Side-chain changes in a nanobody designed against LexA

The target was the LexA repressor from Eubacteriales, possibly a single domain of it: MVGPVFNHVCLSNQDLLNAIKNYTERHGYSPTIRELSKITGAGVGTVHKHLNELLYGGYVKVEQPRRRALRVVKDYD

The starting binder was a nanobody: QLQLVESGGGLVQAGGSMRLSCAASRNIGNMLVGWHRQAPGKQRELVAKIYGDRTDYADSVKGRFTISRDNTKNTVYLQMNSLKVEDTAVYYCAAFEASEIEYYWGQGTQVTVSS

Here is the predicted structure of the unmutated complex.
């Protein structure tokens, strides 16, 4: 048995970080919330929660005032 | 949209205390909120942040500054104790809006610590 009911697609903070990293490497720019929701299969509310966790933990930063401003700055061990 | 207004700054003697307020135009209780400061000739630096019940501080202010919030007033506070001349700066409040991947900033409040 895997995952709690809210995380049917089993999205973790690390999964979101990897999605941001892989998207950016492939495209040369970072994804939007809607693109992350599509890539991960998670609802936008779930993506919001994990994004806030990544920012609080210092794994990503936001480089305003640029569009597509997310940058991965550290990885999980 | 989100508007943030800082208040509570002013002139204070070293060793003194001051509380800053960041009043938001709507509920910011589910947002990452931070206090930043910029001293003359220096880059803006994060001083304190709050997300949910979690708080964190720059090493230079740990034990002297406390970030807190009152969600019934849409307000985040920075209590500054044992103030030093090097705390002199313009203090800014920032809140992160995840849906747009964007920080909203206040216009800042001046804190001047005299010796």

The site comprised target Ile33, a helix carrying His48, Leu51, Asn52, Glu53, Leu55 and Tyr56, the strand residues Val62 and Leu70, and Gln64 in a loop. Numbering runs sequentially along each chain, without an antibody scheme. All structures and outcomes were model predictions, and experiments might show different effects on binding.

The first mutant combined L32N in CDR1 with K49R in CDR2. Binder Leu32 had rested against target Leu55 and Tyr56, while binder Lys49 lay against Tyr56 and hydrogen-bonded to its backbone. The mutant ranked far worse, and the starting sequence remained the working design. No reliable binding pose emerged, perhaps partly because polar asparagine suited the hydrophobic patch poorly.

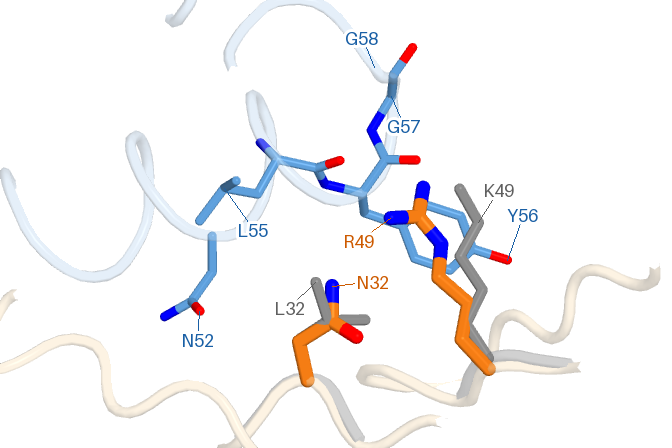
L32N and K49R are overlaid on the earlier pose, with old side chains gray, new ones orange, and target residues including Leu55 and Tyr56 blue. Throughout, dashed lines are the polar contacts of just the one model drawn; the discussion ignores those that don't recur across predictions.

Next came K49W, Y51H, T55L and A98N. Binder Lys49, Tyr51 and Thr55 had all contacted target Tyr56, with Tyr51 also reaching Asn52 and Glu53; Ala98 in CDR3 touched target His48. The calculation strongly disfavored this set and could not place it with confidence. Disturbing three neighbors of Tyr56 at once was a plausible cause.

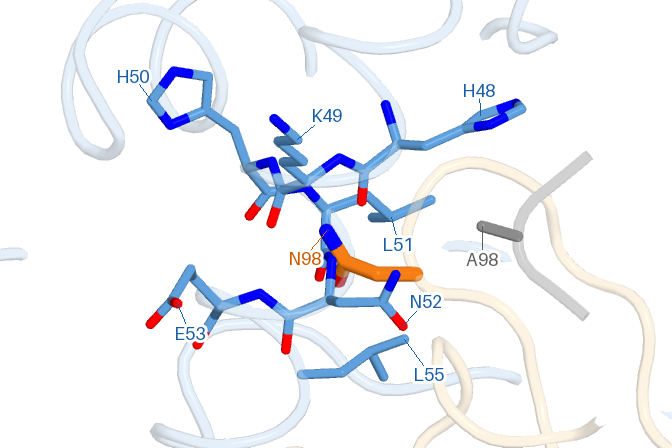
A98N is overlaid on the earlier pose near target His48, Leu51 and Asn52.

S99Q and E102T altered CDR3, where Ser99 had grazed target Ile33 and His48, and Glu102 had grazed Gln64. This mutant was predicted to bind better and became the working design. Gln99 packed against Ile33 and His48 and hydrogen-bonded to the histidine, while Thr102 hydrogen-bonded to Gln64. Either new polar pairing could have supplied the gain.

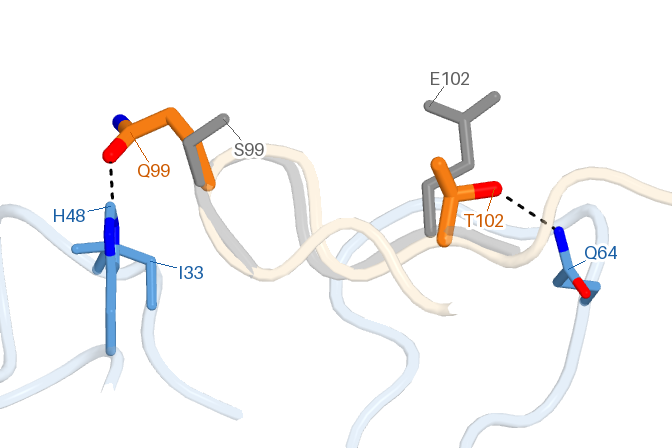
S99Q and E102T are shown with target Ile33, His48 and Gln64.

I50N and Y51W followed. Binder Ile50 had only brushed target Tyr56, whereas Tyr51 lay across Asn52, Glu53 and Tyr56. Predicted affinity fell, and the pair was dropped. The larger tryptophan kept those contacts and reached target Lys49, and binder Asp56 gained hydrogen bonds to Tyr56, so the contacts did not explain the decline.

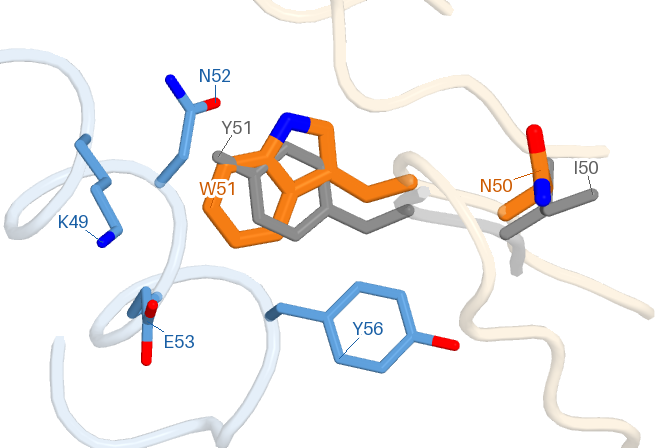
Y51W and I50N appear with target Lys49, Asn52, Glu53 and Tyr56.

Another mutant carried N30L, K49M, Y51F and R54V. Binder Asn30 had skimmed target Asn52; the other three touched Tyr56, and Arg54 also formed a salt bridge with Glu53. By the model, it was far less likely to bind. Its pose was uncertain, but the replacements could form neither the salt bridge nor the lysine's hydrogen bond, which may have mattered.

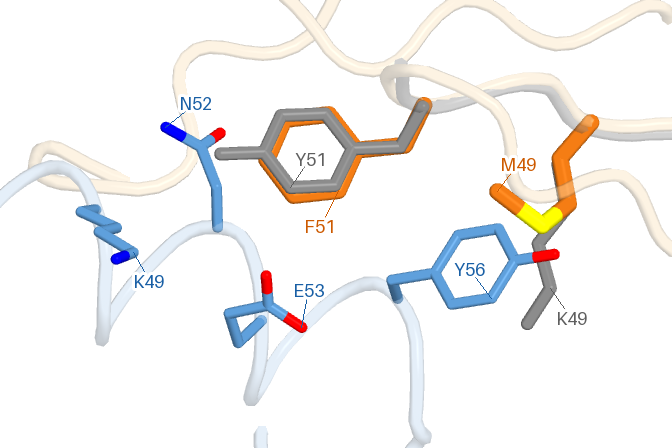
Y51F and K49M are overlaid on the earlier pose near target Glu53 and Tyr56.

L32P, D56Y, I101L and T102E were tried together. Binder Leu32 had contacted target Leu55 and Tyr56, Asp56 brushed Tyr56, Ile101 met Ile33 and Leu70, and Thr102 hydrogen-bonded to Gln64. The result ranked far worse and lacked a dependable pose. Proline, which restricts the backbone, may have distorted the end of CDR1.

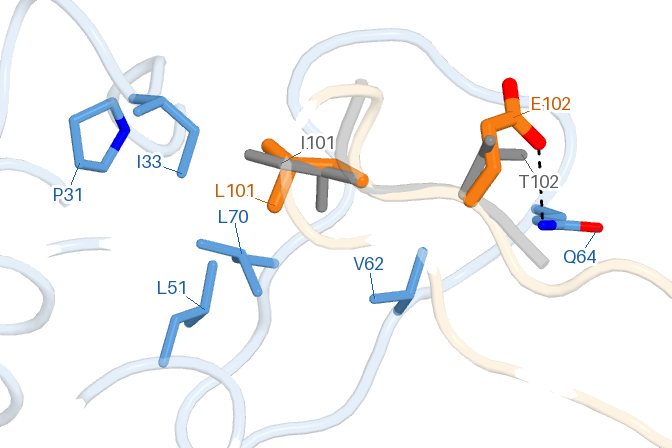
I101L and T102E are shown with target Ile33, Gln64 and Leu70.

The next changes were D56N, Q99S, T102R and Y103E. Binder Asp56 had lain at the edge of target Tyr56, Gln99 and Thr102 bonded to His48 and Gln64 respectively, and Tyr103 touched Val62 and made a backbone hydrogen bond to Gln64. Predicted affinity fell sharply. Glu103 still touched Val62, but the hydrogen bonds from positions 99, 102 and 103 vanished, probably loosening CDR3.

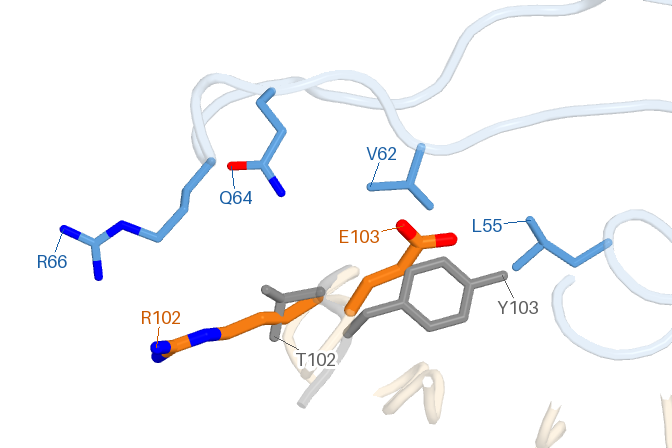
Y103E and T102R appear with target Val62, Gln64 and Arg66.

F96W and Y103R replaced two CDR3 aromatics. Phe96 had nestled against target Leu51, Leu55 and Val62, and Tyr103 against Val62 and Gln64. The mutant was heavily disfavored by the calculation, with no trustworthy pose. Tryptophan may have been too bulky, or arginine too polar beside Val62.

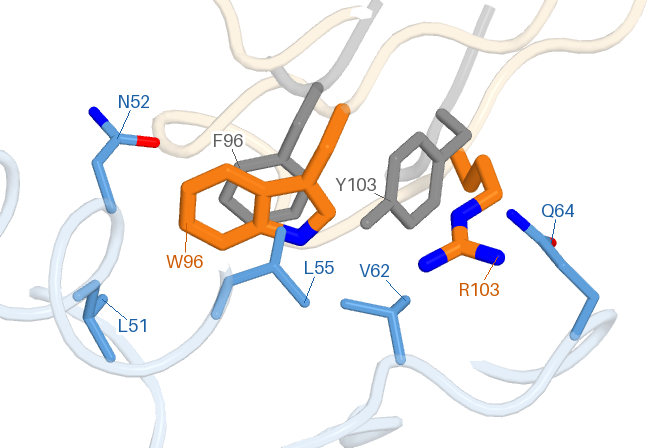
F96W and Y103R are shown with target Leu51, Leu55, Val62 and Gln64.

Q99I and Y103Q changed the binder's partners for target Ile33 and His48 and for Val62 and Gln64. Binding was predicted to be far worse, and the pose was unresolved. Isoleucine could not reproduce glutamine's side-chain hydrogen bonding, but the cause remained unclear.

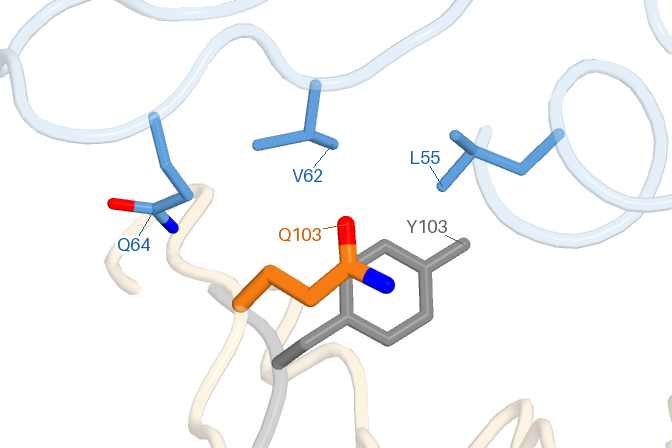
Y103Q appears with target Leu55, Val62 and Gln64.

F96L, A98Y, Q99I and I101W came next. Binder Phe96 had covered target Leu51, Leu55 and Val62, Ala98 and Gln99 met His48, and Ile101 met Ile33 and Leu70. This mutant ranked far below the working design and could not be placed reliably. Two large new rings may have crowded the loop against the target.

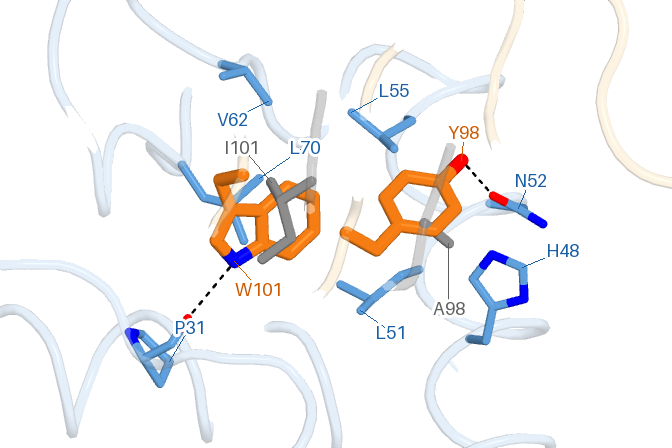
I101W and A98Y are shown with target His48, Leu51 and Leu70.

Q99S, E100R, T102Y and Y103L also lay in CDR3. Gln99 had engaged target Ile33 and His48, Glu100 had no lasting partner, and Thr102 and Tyr103 bonded to Gln64, the latter also touching Val62. The calculation favored this mutant, and it became the working design. Tyr102 packed against Gln64 and Leu103 kept the backbone bond, although Ser99 made little contact and Arg100 no steady one. Binder Phe96 gained target Asn52 and Ile101 gained Thr32 and Leu51, while binder Tyr51 lost Glu53 and Arg54 lost Tyr56. Better seating of CDR3 may have outweighed the losses, but no single change could be credited.

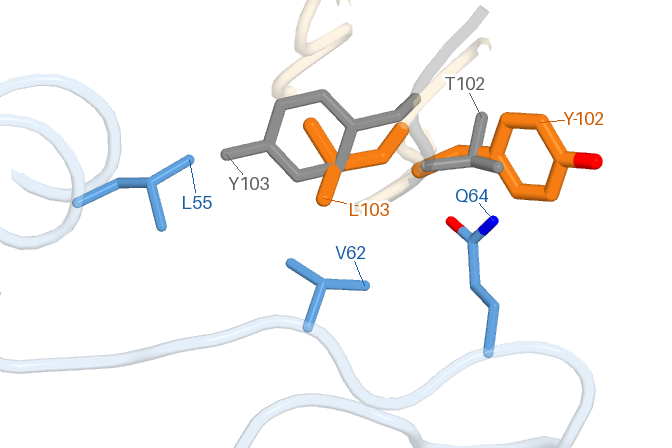
Y103L and T102Y appear with target Leu55, Val62 and Gln64.

R54H and A98K replaced the binder's salt bridge partner for target Glu53 and its small residue against His48. The model judged binding far less likely and found no convincing pose. Histidine, shorter and mostly neutral, was probably a poor substitute for arginine, and lysine may have lacked room.

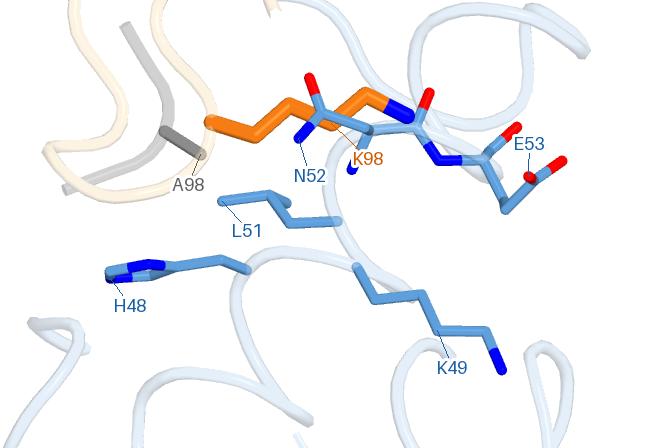
A98K is overlaid on the earlier pose near target His48 and Asn52.

The following mutant carried F96V, S99W, Y102L and L103Q. Binder Phe96 had spanned target Leu51, Asn52, Leu55 and Val62, Ser99 grazed Ile33 and His48, and Tyr102 and Leu103 held Gln64. It ranked worse and was set aside. Trp99 packed against target Ile33, Val44 and His48, bonding to the last, and Gln103 kept the backbone bond. However, Val96 reached only Leu55 and Leu102 made scant contact, losses that may have exceeded the gains.

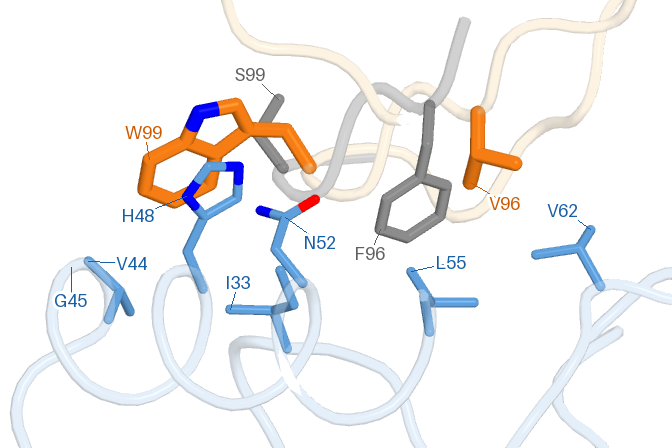
F96V and S99W are shown with target Ile33, Val44, His48 and Leu55.

L32P, Y51N, R54K and I101M spanned all three CDRs. Binder Leu32 and Tyr51 had both touched target Tyr56, Arg54 paired with Glu53, and Ile101 sat among Thr32, Ile33, Leu51 and Leu70. Predicted affinity dropped steeply, leaving no credible pose. Lysine preserved the charge, but the proline or the loss of the tyrosine ring could have been costly.

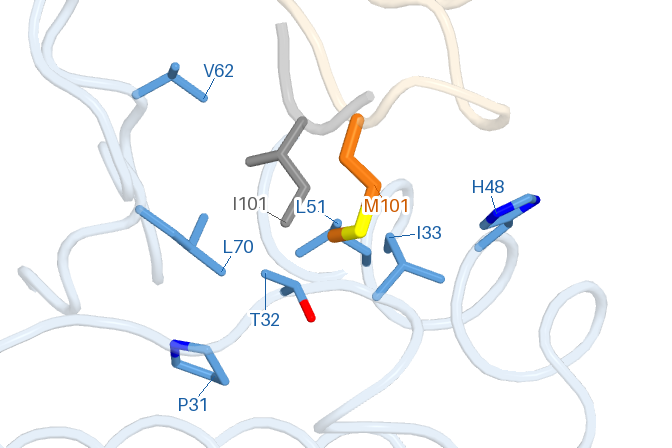
I101M is overlaid on the earlier pose among target Thr32, Ile33, Leu51 and Leu70.

R54I and L103Q changed binder residues that had bonded to target Glu53 and Gln64 respectively. The pair was predicted to bind far worse. Ile54 rested on target Tyr56 with no salt bridge, and Gln103 lost the backbone bond. Since Gln103 had kept that bond in an earlier mutant, its effect seemed to depend on context, and either loss could have contributed.

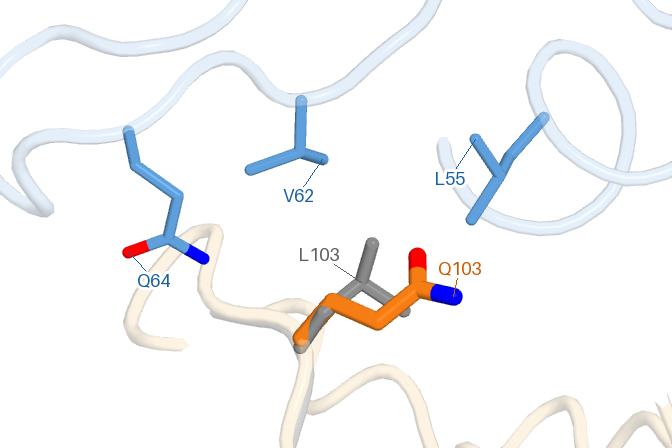
L103Q appears with target Leu55, Val62 and Gln64.

K49I, R54F, Y102M and L103S were then combined. Binder Lys49 had held target Tyr56, Arg54 had held Glu53, and the other two contacted Gln64. The calculation strongly disfavored the mutant and left its placement in doubt. Exchanging both basic CDR2 residues for hydrophobic ones probably removed useful polar anchors.

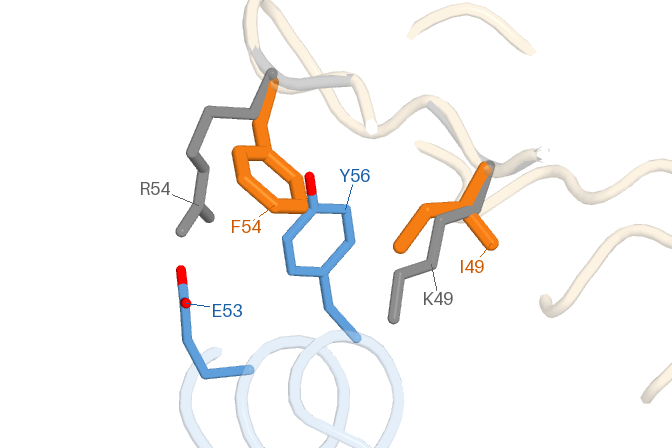
R54F and K49I are overlaid on the earlier pose beside target Glu53 and Tyr56.

L32M and Y102Q altered the binder leucine against target Leu55 and Tyr56 and the tyrosine against Gln64. This mutant ranked far worse, without a well-defined pose. Methionine kept the hydrophobic character, so leucine's branched shape or the tyrosine ring may have been important.

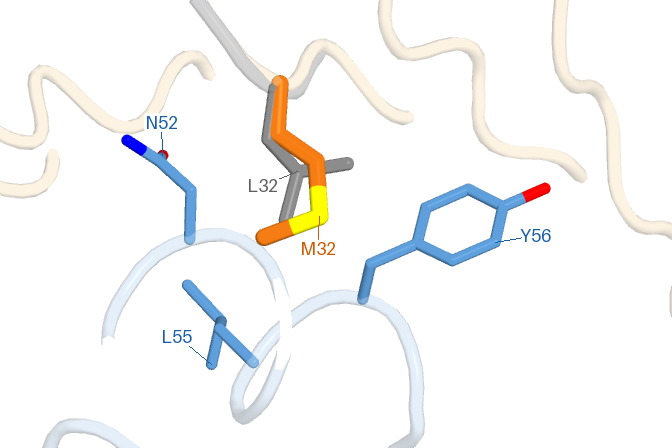
L32M is overlaid on the earlier pose near target Asn52, Leu55 and Tyr56.

The best design overall ranked far better than the start and had a confidently predicted interface. It carried E100R, E102Y and Y103L, with position 99 back at serine: QLQLVESGGGLVQAGGSMRLSCAASRNIGNMLVGWHRQAPGKQRELVAKIYGDRTDYADSVKGRFTISRDNTKNTVYLQMNSLKVEDTAVYYCAAFEASRIYLYWGQGTQVTVSS

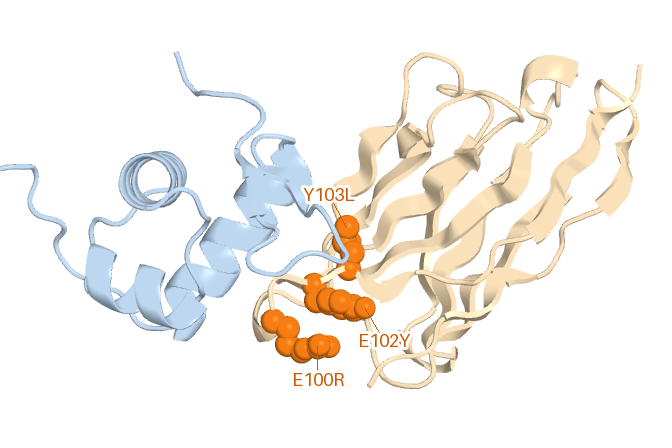
The final complex is shown with the target pale blue, the binder pale orange, and side chains that differ from the start as orange spheres.

The predictions favored a binder that covered the target's hydrophobic surface with closely fitting side chains: branched Leu32 on target Leu55 and Tyr56, aromatic Phe96 over Leu51, Leu55 and Val62, and aliphatic Ile101 against Ile33, Leu51 and Leu70. Around these, they favored binder Lys49, Tyr51 and Thr55 at target Tyr56, positively charged Arg54 opposite Glu53, and small Ala98 beside His48. Positions 99, 100, 102 and 103 accepted some change, and both improvements added a contact from position 102 to target Gln64 while preserving the backbone bond from 103.

The predictions disfavored mutants that replaced Leu32, resized Phe96, enlarged Ala98, or gave up the Glu53 salt bridge or the Gln64 backbone bond. Extra contacts from tryptophan at binder position 51 or 99 did not suffice for a better rank. Because every mutant carried several changes, these preferences for individual positions remained inferences.